Scientist: The target is a cyanobacterial protein containing a light-independent protochlorophyllide reductase subunit B-like C-terminal domain. The site is mostly helical and mixes hydrophobic and charged side chains. The binder is an antibody Fv.

Target: MPTIENKLWKIRQKIMEWSPEAEAKLKEIPFFVRPAARKKIEKFAIDKQETLITVELYLQAKAKFN

Starting binder: VH: QVQLVQSGAEVKKPGSSVKVSCKASGGSSSKLNVHWVRQAPGQGLEWMGEIVTIFRALDYNQRFKGRVTITADESTSTAYMELSSLRSEDTAVYYCARTFKDPSGIEEEIWGQGTLVTVSS VL: DIVMTQTPLSLSVTPGQPASISCRSSQSLVRSYGDNLLHWYLQKPGQSPQLLIYEASNRASGVPDRFSGSGSGTDFTLKISRVEAEDVGVYYCMQGYGYPYTFGQGTKLEIK

The predicted pose of the binder on its target:
């Protein structure tokens, strides 16, 4: 049977949201880099059990991968 | 201001490998976001893969089934694309490309001059 | 793979006249925040490709304003309001929505 964590992870992936401020932050990097960045940042958020990408979370993810 | 200079043309035998370099000059950033695109003679453009070092991202076109290896050396601002198990169908011009923002924040994309790889016996 | 279909494949234009190139994708290129991940390139004879339009409608740095892009979802258009001799070459649309990124087959623009 699937675990509760697997179900929550799937639900969070479907409803991952970005604040307007975090979206603006992402647009500071070149356009072709953004899909790769978004994918990495969303995975980082999922690992921290977050459903909203804030500017703070964005900066934490960027620092991790820098 | 930024230029991408690629390594010179190569003639290769089937079954061998080629490694094409792409050096960024005129820029100050150690971060690399490089895409590789090829074009067979008289044909269109085919995306091969990318490396984005700021986020440690590496993605390949699975059409190449693991024959492509993309790497970067940030200390020399150079990206590399290696294609193994070469076939005659791999004869193409290989391009690297990199995006930037200009001083006004508008997107800019710089391409290397291209590297012709000819695969023949 | 997302299939990108361009029409026409060849276009012959009198200098000073407009030109229009269509690109259709096999699936929507719109992200949930409204960005259309469709880009236009020009490859002039003997040259590397150059970016013209990014994200459907934004001109890249240094691109003249006679070039414009429009469309959303699956249907996109590149327009040149007045074709000049320097506009000759092959135009490609490209989707940056899903891996692998894919190009249309190209539209060759010629001056007649």
């Amino acid at each position: 049977m699937p675990t509760i964590e697997n179900k929550l992870w799937k639900i969070r992936q479907k409803i991952m949201e970005w604040s307007p401020e975090a979206e603006a932050k992402l647009k500071e990097i070149p356009f072709f880099v953004r899909p790769a960045a978004r994918k990495k940042i969303e995975k980082f958020a999922i690992d921290k059990q977050e459903t909203l990408i804030t500017v703070e979370l964005y900066l934490q993810a960027k620092a991790k991968f820098n | 201001q930024v230029q991408l200079v690629q390594s010179g043309a190569e003639v290769k035998k089937p079954g061998s490998s080629v490694k094409v370099s792409c050096k960024a000059s005129g820029g100050s950033s150690s971060k690399l976001n490089v895409h590789w695109v090829r074009q067979a003679p008289g044909q269109g453009l085919e995306w091969m893969g990318e490396i984005v070092t700021i986020f440690r991202a590496l993605d390949y076109n699975q059409r190449f089934k693991g024959r492509v290896t993309i790497t970067a050396d940030e200390s020399t601002s150079t990206a590399y694309m290696e294609l193994s198990s070469l076939r005659s169908e791999d004869t193409a011009v290989y391009y690297c490309a990199r995006t930037f923002k200009d001083p006004s924040g508008i997107e800019e994309e710089i391409w290397g001059q291209g590297t012709l790889v000819t695969v023949s016996s | 793979d997302i299939v990108m279909t361009q029409t026409p494949l060849s276009l012959s234009v009198t200098p000073g006249q407009p030109a229009s190139i269509s690109c259709r994708s096999s699936q929507s290129l719109v992200r949930s925040y409204g960005d259309n991940l469709l880009h236009w390139y020009l490859q002039k004879p003997g040259q590397s490709p150059q970016l013209l339009i990014y994200e459907a409608s934004n001109r890249a740095s240094g691109v003249p304003d006679r070039f414009s892009g429009s469309g959303s979802g699956t249907d996109f258009t590149l327009k040149i309001s007045r074709v000049e001799a320097e506009d000759v070459g092959v135009y490609y649309c490209m989707q940056g929505y899903g891996y692998p990124y894919t190009f249309g087959q190209g539209t060759k623009l010629e001056i007649k």

Colleague: All the structures and binding effects here are computed predictions, not laboratory measurements. Binder residues are marked HC for heavy chain or LC for light chain, and unmarked residues are the target's. Numbering is sequential along each chain.

Scientist: The first trial combines HC Thr53 to Val and HC Lys101 to Glu. The threonine grazes Phe65. The lysine hydrogen-bonds to the Lys27 backbone and lies against Glu28, Ile29 and Pro30, near the like-charged Arg34. Should I expect a boost in binding?

Colleague: No, expect a large decline. No reliable bound arrangement emerges, so contacts can't explain it or single out either mutation.

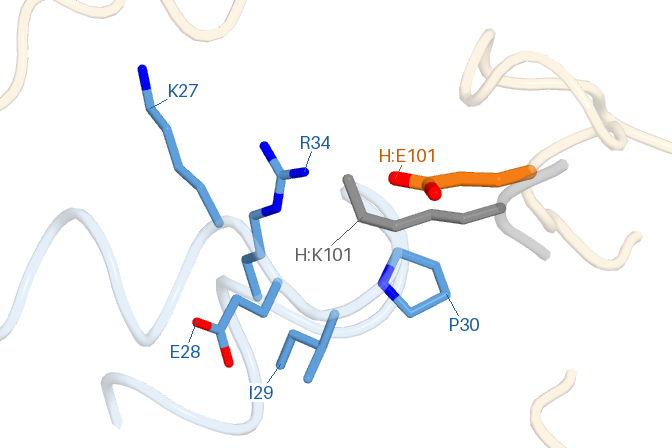
HC Lys101 to Glu near Lys27, Glu28 and Arg34, with the old side chain gray, the new one orange and target residues blue. Only one of the repeated predictions is pictured each time, with dashes for its possible hydrogen bonds; the text goes by what most predictions agree on, which may be fewer bonds.

Scientist: Take HC Glu109 to Asp with LC Met94 to Val. The glutamate brushes Phe31 and Phe32, and the methionine rests on Phe32. Does the pair hurt or help?

Colleague: Neither, by prediction, so the parent sequence, our best so far, stays. Neither shorter side chain keeps a steady contact. New contacts may compensate: HC His35 hydrogen-bonds to the Phe32 backbone, LC Arg31 meets Arg38, and LC Tyr33 meets Pro20.

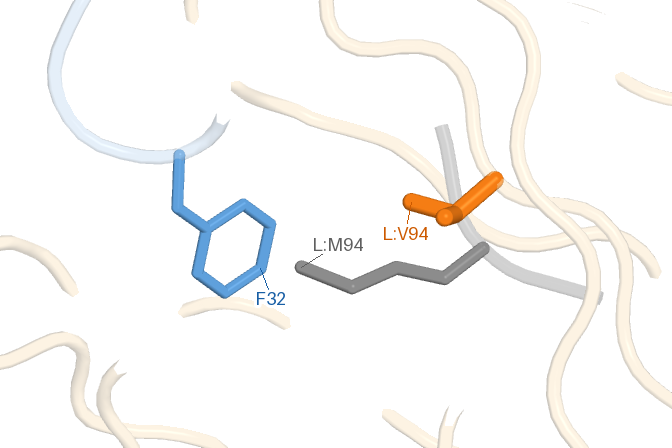
LC Met94 to Val beside Phe32.

Scientist: Should I prioritize HC Phe55 to Glu with LC Tyr33 to Leu? The phenylalanine sits against Ala37, Lys40, Ile41 and Lys62. The tyrosine contacts Trp18 and Glu23 and hydrogen-bonds to the Trp18 backbone.

Colleague: No, predicted binding falls sharply. There is no dependable complex to inspect, though putting a charge against a partly hydrophobic patch is a plausible cost.

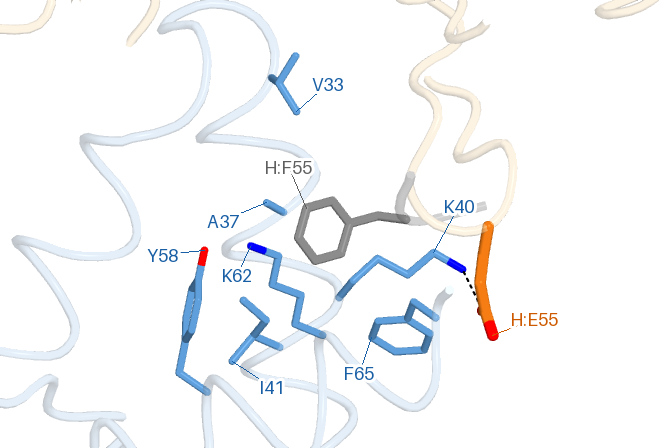
HC Phe55 to Glu among Ala37, Lys40, Ile41 and Lys62.

Scientist: How does binding shift, if at all, with HC His35 to Phe and LC Tyr33 to Asn? The histidine touches Phe32, and the tyrosine has those Trp18 and Glu23 contacts.

Colleague: It shifts upward in the prediction, and this becomes the parent sequence. The new ring still meets Phe32. The asparagine gives up Trp18 but hydrogen-bonds to Glu23, and LC Arg31 gains contact with Arg38. Either the more hydrophobic ring or the new hydrogen bond could be responsible.

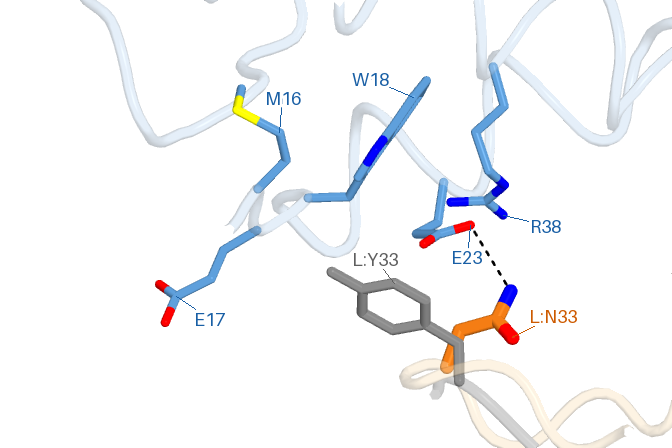
LC Tyr33 to Asn near Trp18, Glu23 and Arg38.

Scientist: HC Lys31 now just reaches Asn66, while HC Thr99 lies against Phe31 and Phe32. Following HC Lys31 to Ser and HC Thr99 to Glu, how does the binder compare with the parent sequence?

Colleague: It is predicted to bind worse. The serine has no steady contact, and the glutamate touches Pro30, Phe31 and Phe32. Shielding a carboxylate from water among nonpolar rings may be the cost.

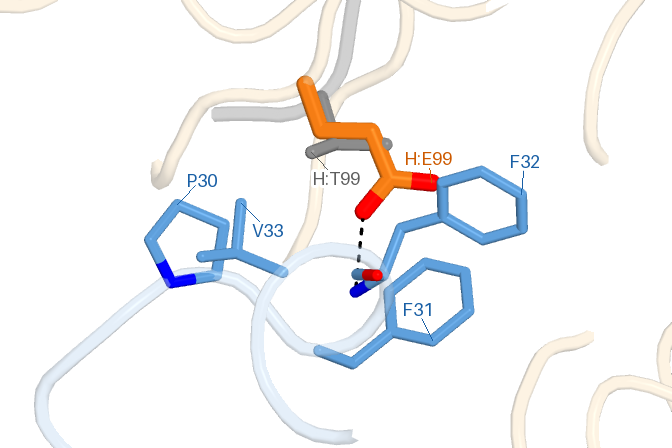
HC Thr99 to Glu beside Pro30, Phe31 and Phe32.

Scientist: Should HC Phe35 to Leu with HC Glu107 to Arg be avoided? The phenylalanine contacts Phe32. The glutamate rests on Pro30 and Phe31, hydrogen-bonds to the Phe31 backbone and forms a salt bridge with Arg34.

Colleague: Yes, modelled binding drops steeply, with no trustworthy placement of the binder. Arginine would presumably repel Arg34, though the leucine may contribute too.

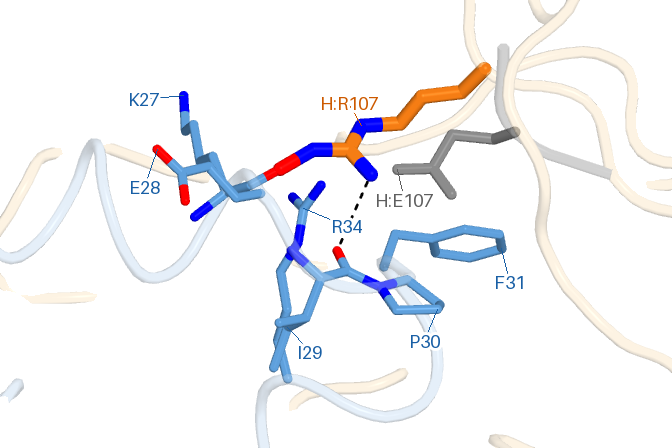
HC Glu107 to Arg near Pro30, Phe31 and Arg34.

Scientist: Should I expect a boost from HC Phe55 to Met with LC Met94 to Leu? The ring touches Ala37, Lys40, Ile41, Lys62 and Phe65, and the original methionine touches Phe32.

Colleague: No, expect about the same binding, so the parent sequence stays. HC Met55 keeps all those partners except Lys62, and LC Leu94 still meets Phe32. Both positions seem to accept another sizeable hydrophobic side chain.

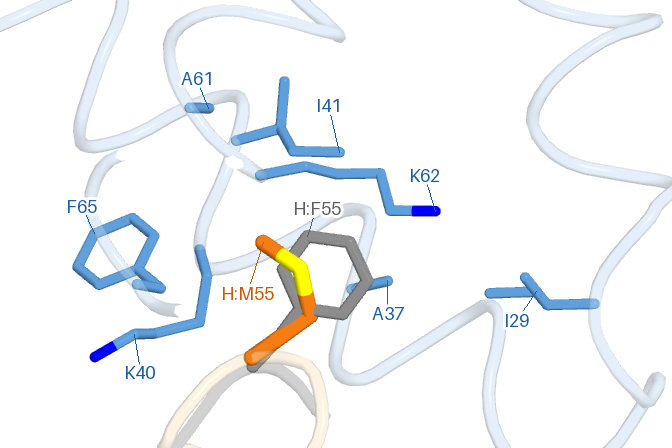
HC Phe55 to Met among Ala37, Lys40, Ile41 and Phe65.

Scientist: Say whether HC Arg56 to Gly with LC Tyr101 to Gly hurts or helps. The arginine lies on Phe65 and hydrogen-bonds to that residue's backbone, while its own backbone bonds to Lys40. The tyrosine contacts Phe32.

Colleague: Neither, as computed, and they aren't kept. Their Phe65 and Phe32 contacts go, but the bond to Lys40 survives, since it needs no binder side chain. Both side chains appear dispensable here.

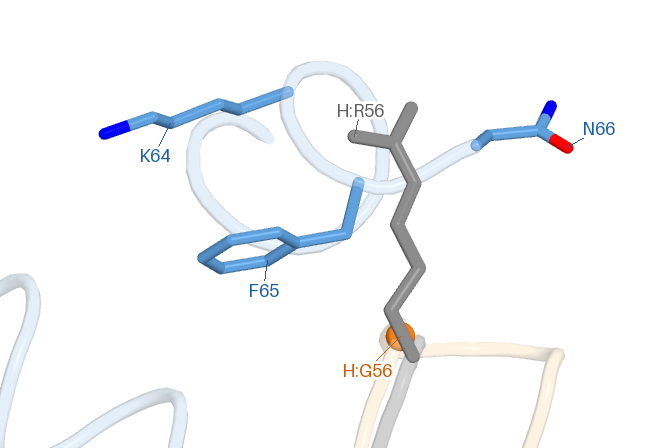
HC Arg56 to Gly near Lys64, Phe65 and Asn66.

Scientist: Should I prioritize HC Phe55 to Ser with LC Tyr99 to Val? The phenylalanine covers the patch around Ile41, and the tyrosine skims Pro35, Ala36 and Lys39.

Colleague: No, expected binding falls. The serine retains only Lys40, and the valine has no steady contact. HC Arg56 loses Lys40 and Phe65, although HC Thr99 gains Pro30. Serine is probably too small and polar to hold this loop against the patch.

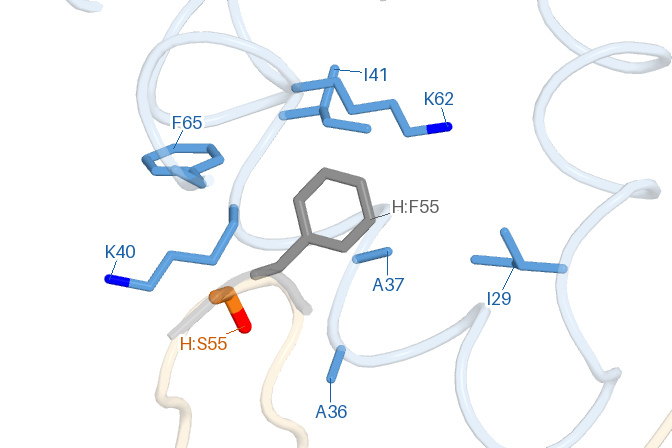
HC Phe55 to Ser among Ala37, Lys40, Ile41 and Phe65.

Scientist: Can you tell me how binding shifts with HC Ile54 to Ala and HC Glu107 to Asp? The isoleucine grazes Ile29, Val33 and Phe65, and the glutamate engages Pro30, Phe31 and Arg34.

Colleague: The predicted shift is upward, and both mutations join the parent sequence. The aspartate preserves the packing, hydrogen bond and salt bridge, while the alanine brushes Phe65 and Asn66. HC Phe55 trades Lys62 for Ile29 and Val33, and HC Val52 loses Val33. A smaller neighbor may let the ring settle onto more hydrophobic surface, but neither mutation is tested alone.

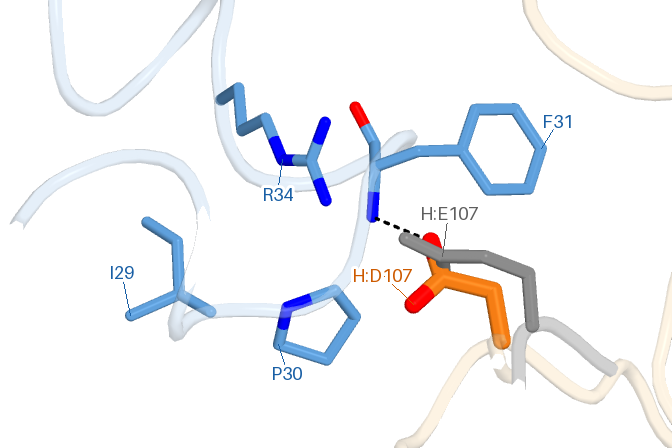
HC Glu107 to Asp beside Pro30, Phe31 and Arg34.

Scientist: After HC Glu108 to Tyr and LC Gly96 to Thr, how does the binder compare with the parent sequence? The glutamate has no lasting target contact, and the glycine only skims Pro35.

Colleague: It is modelled to bind better, so both carry forward. The threonine reaches Phe32, and HC Glu109 settles against Phe31. Filling space beside Phe32 may help. The tyrosine makes no steady contact but could act indirectly.

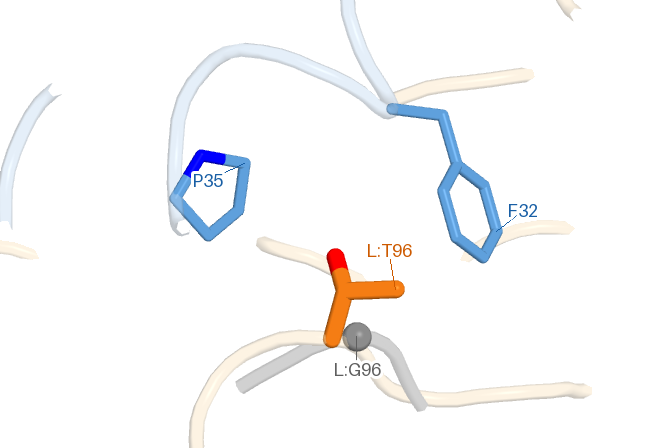
LC Gly96 to Thr near Phe32 and Pro35.

Scientist: Should I avoid HC Lys31 to Asn with HC Phe35 to His? The lysine lightly touches Asn66, and the phenylalanine rests on Phe32.

Colleague: Not necessarily. The pair is predicted to be neutral, and the parent sequence stays. Both contacts persist. Either ring seems to serve, hinting that the earlier gain alongside HC Phe35 owes more to LC Asn33.

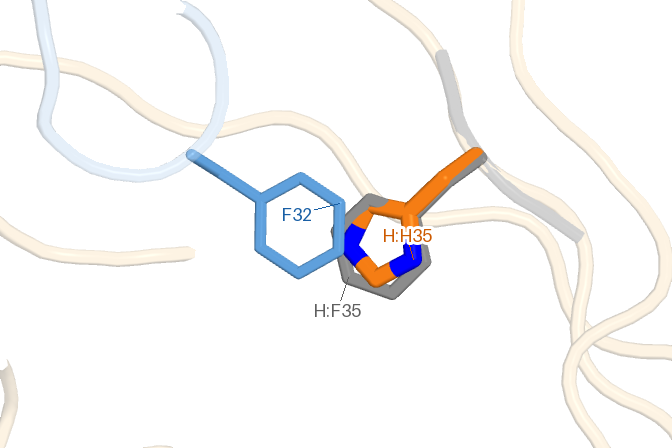
HC Phe35 to His beside Phe32.

Scientist: Should I expect LC Asp35 to Ser with LC Thr96 to Tyr to boost binding? The aspartate forms a salt bridge with Lys27, and the threonine contacts Phe32.

Colleague: No, expect a large decline. The serine hydrogen-bonds to Lys27, and the tyrosine touches Phe31 and Phe32. HC Val52 and LC His39 gain contacts, but HC Thr99 and HC Asp107 lose Pro30. The lost charge pair, crowding by the bulky ring, or both could explain it.

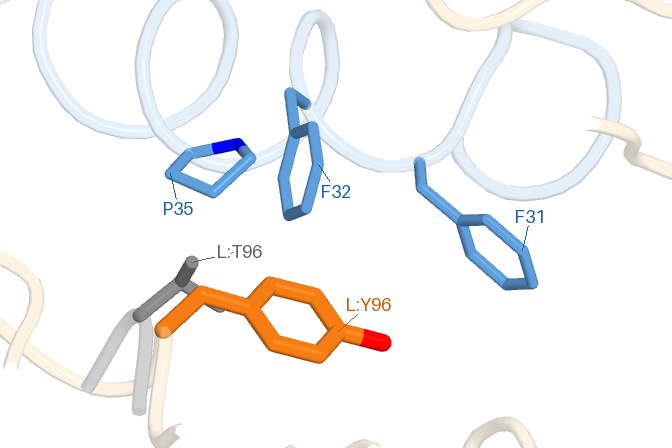
LC Thr96 to Tyr near Phe31, Phe32 and Pro35.

Scientist: Does HC Glu109 to Asn with LC Glu55 to Arg hurt or help? The first glutamate lies against Phe31, and the second forms a salt bridge with Arg34.

Colleague: It hurts predicted binding greatly. The asparagine loses Phe31, and the arginine puts positive charge beside Arg34. The salt bridges from HC Asp107 to Arg34 and LC Asp35 to Lys27 also vanish, suggesting that repulsion unsettles the surrounding network.

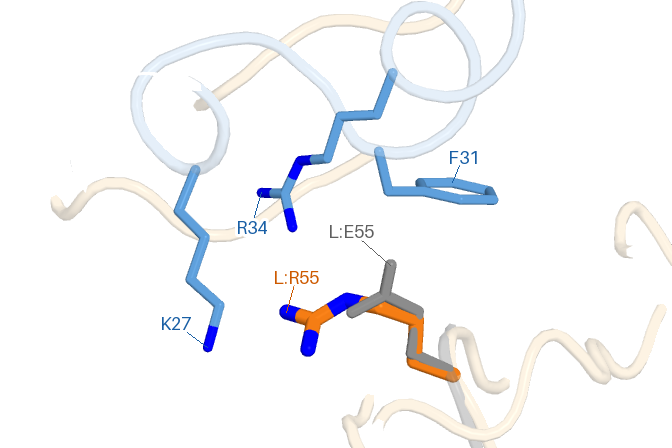
LC Glu55 to Arg near Lys27, Phe31 and Arg34.

Scientist: Should I prioritize HC Phe35 to Leu with LC Tyr101 to Gln? Both original rings contact Phe32.

Colleague: No, computed binding falls. The leucine still meets Phe32, but the glutamine only grazes it, and LC Met94 loses it as HC Glu50 gains it. Since glycine is tolerated in place of LC Tyr101 in an earlier trial, I suspect the loss of the HC ring, though glutamine may have its own cost.

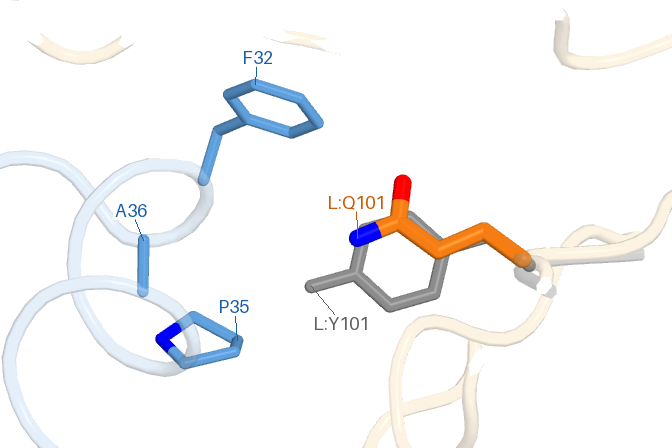
LC Tyr101 to Gln near Phe32, Pro35 and Ala36.

Scientist: Which design is best overall?

Colleague: The one carrying HC His35 to Phe, HC Ile54 to Ala, HC Glu107 to Asp, HC Glu108 to Tyr, LC Tyr33 to Asn and LC Gly96 to Thr. It is predicted to bind far better than the start, with a confidently modelled interface.

Its sequence: VH: QVQLVQSGAEVKKPGSSVKVSCKASGGSSSKLNVFWVRQAPGQGLEWMGEIVTAFRALDYNQRFKGRVTITADESTSTAYMELSSLRSEDTAVYYCARTFKDPSGIDYEIWGQGTLVTVSS VL: DIVMTQTPLSLSVTPGQPASISCRSSQSLVRSNGDNLLHWYLQKPGQSPQLLIYEASNRASGVPDRFSGSGSGTDFTLKISRVEAEDVGVYYCMQTYGYPYTFGQGTKLEIK

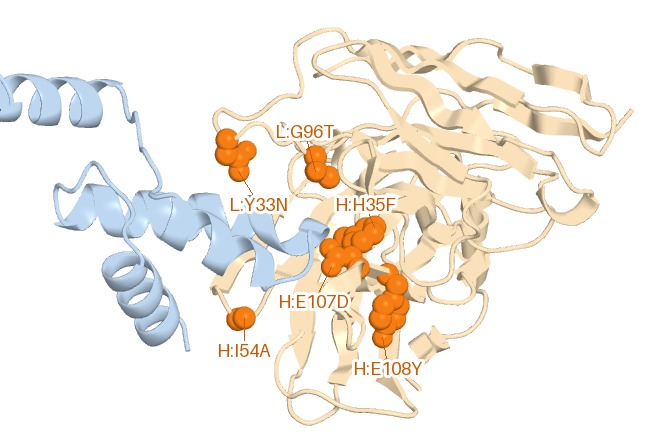
The final complex, with the target pale blue, the binder pale orange and side chains that differ from the start as orange spheres.

Scientist: So what does this target want from a binder?

Colleague: The predictions favor a snug enclosure for Phe31 and Phe32, with a ring at HC 35, uncharged threonine at HC 99 and a modest side chain such as threonine at LC 96. The patch around Ala37 and Ile41 suits phenylalanine or methionine at HC 55, perhaps helped by a small neighbor at HC 54.

They also favor acids at HC 107 and LC 55 facing Arg34, another at LC 35 facing Lys27, and asparagine at LC 33 for Glu23. The side chains of HC Arg56 and LC Tyr101 seem to matter less.

Because the mutations come in pairs, these preferences are inferences. With that caution, the predictions argue against arginine facing Arg34, glutamate at HC 55, 99 or 101, serine at HC 55, leucine at HC 35 and a bulky ring at LC 96.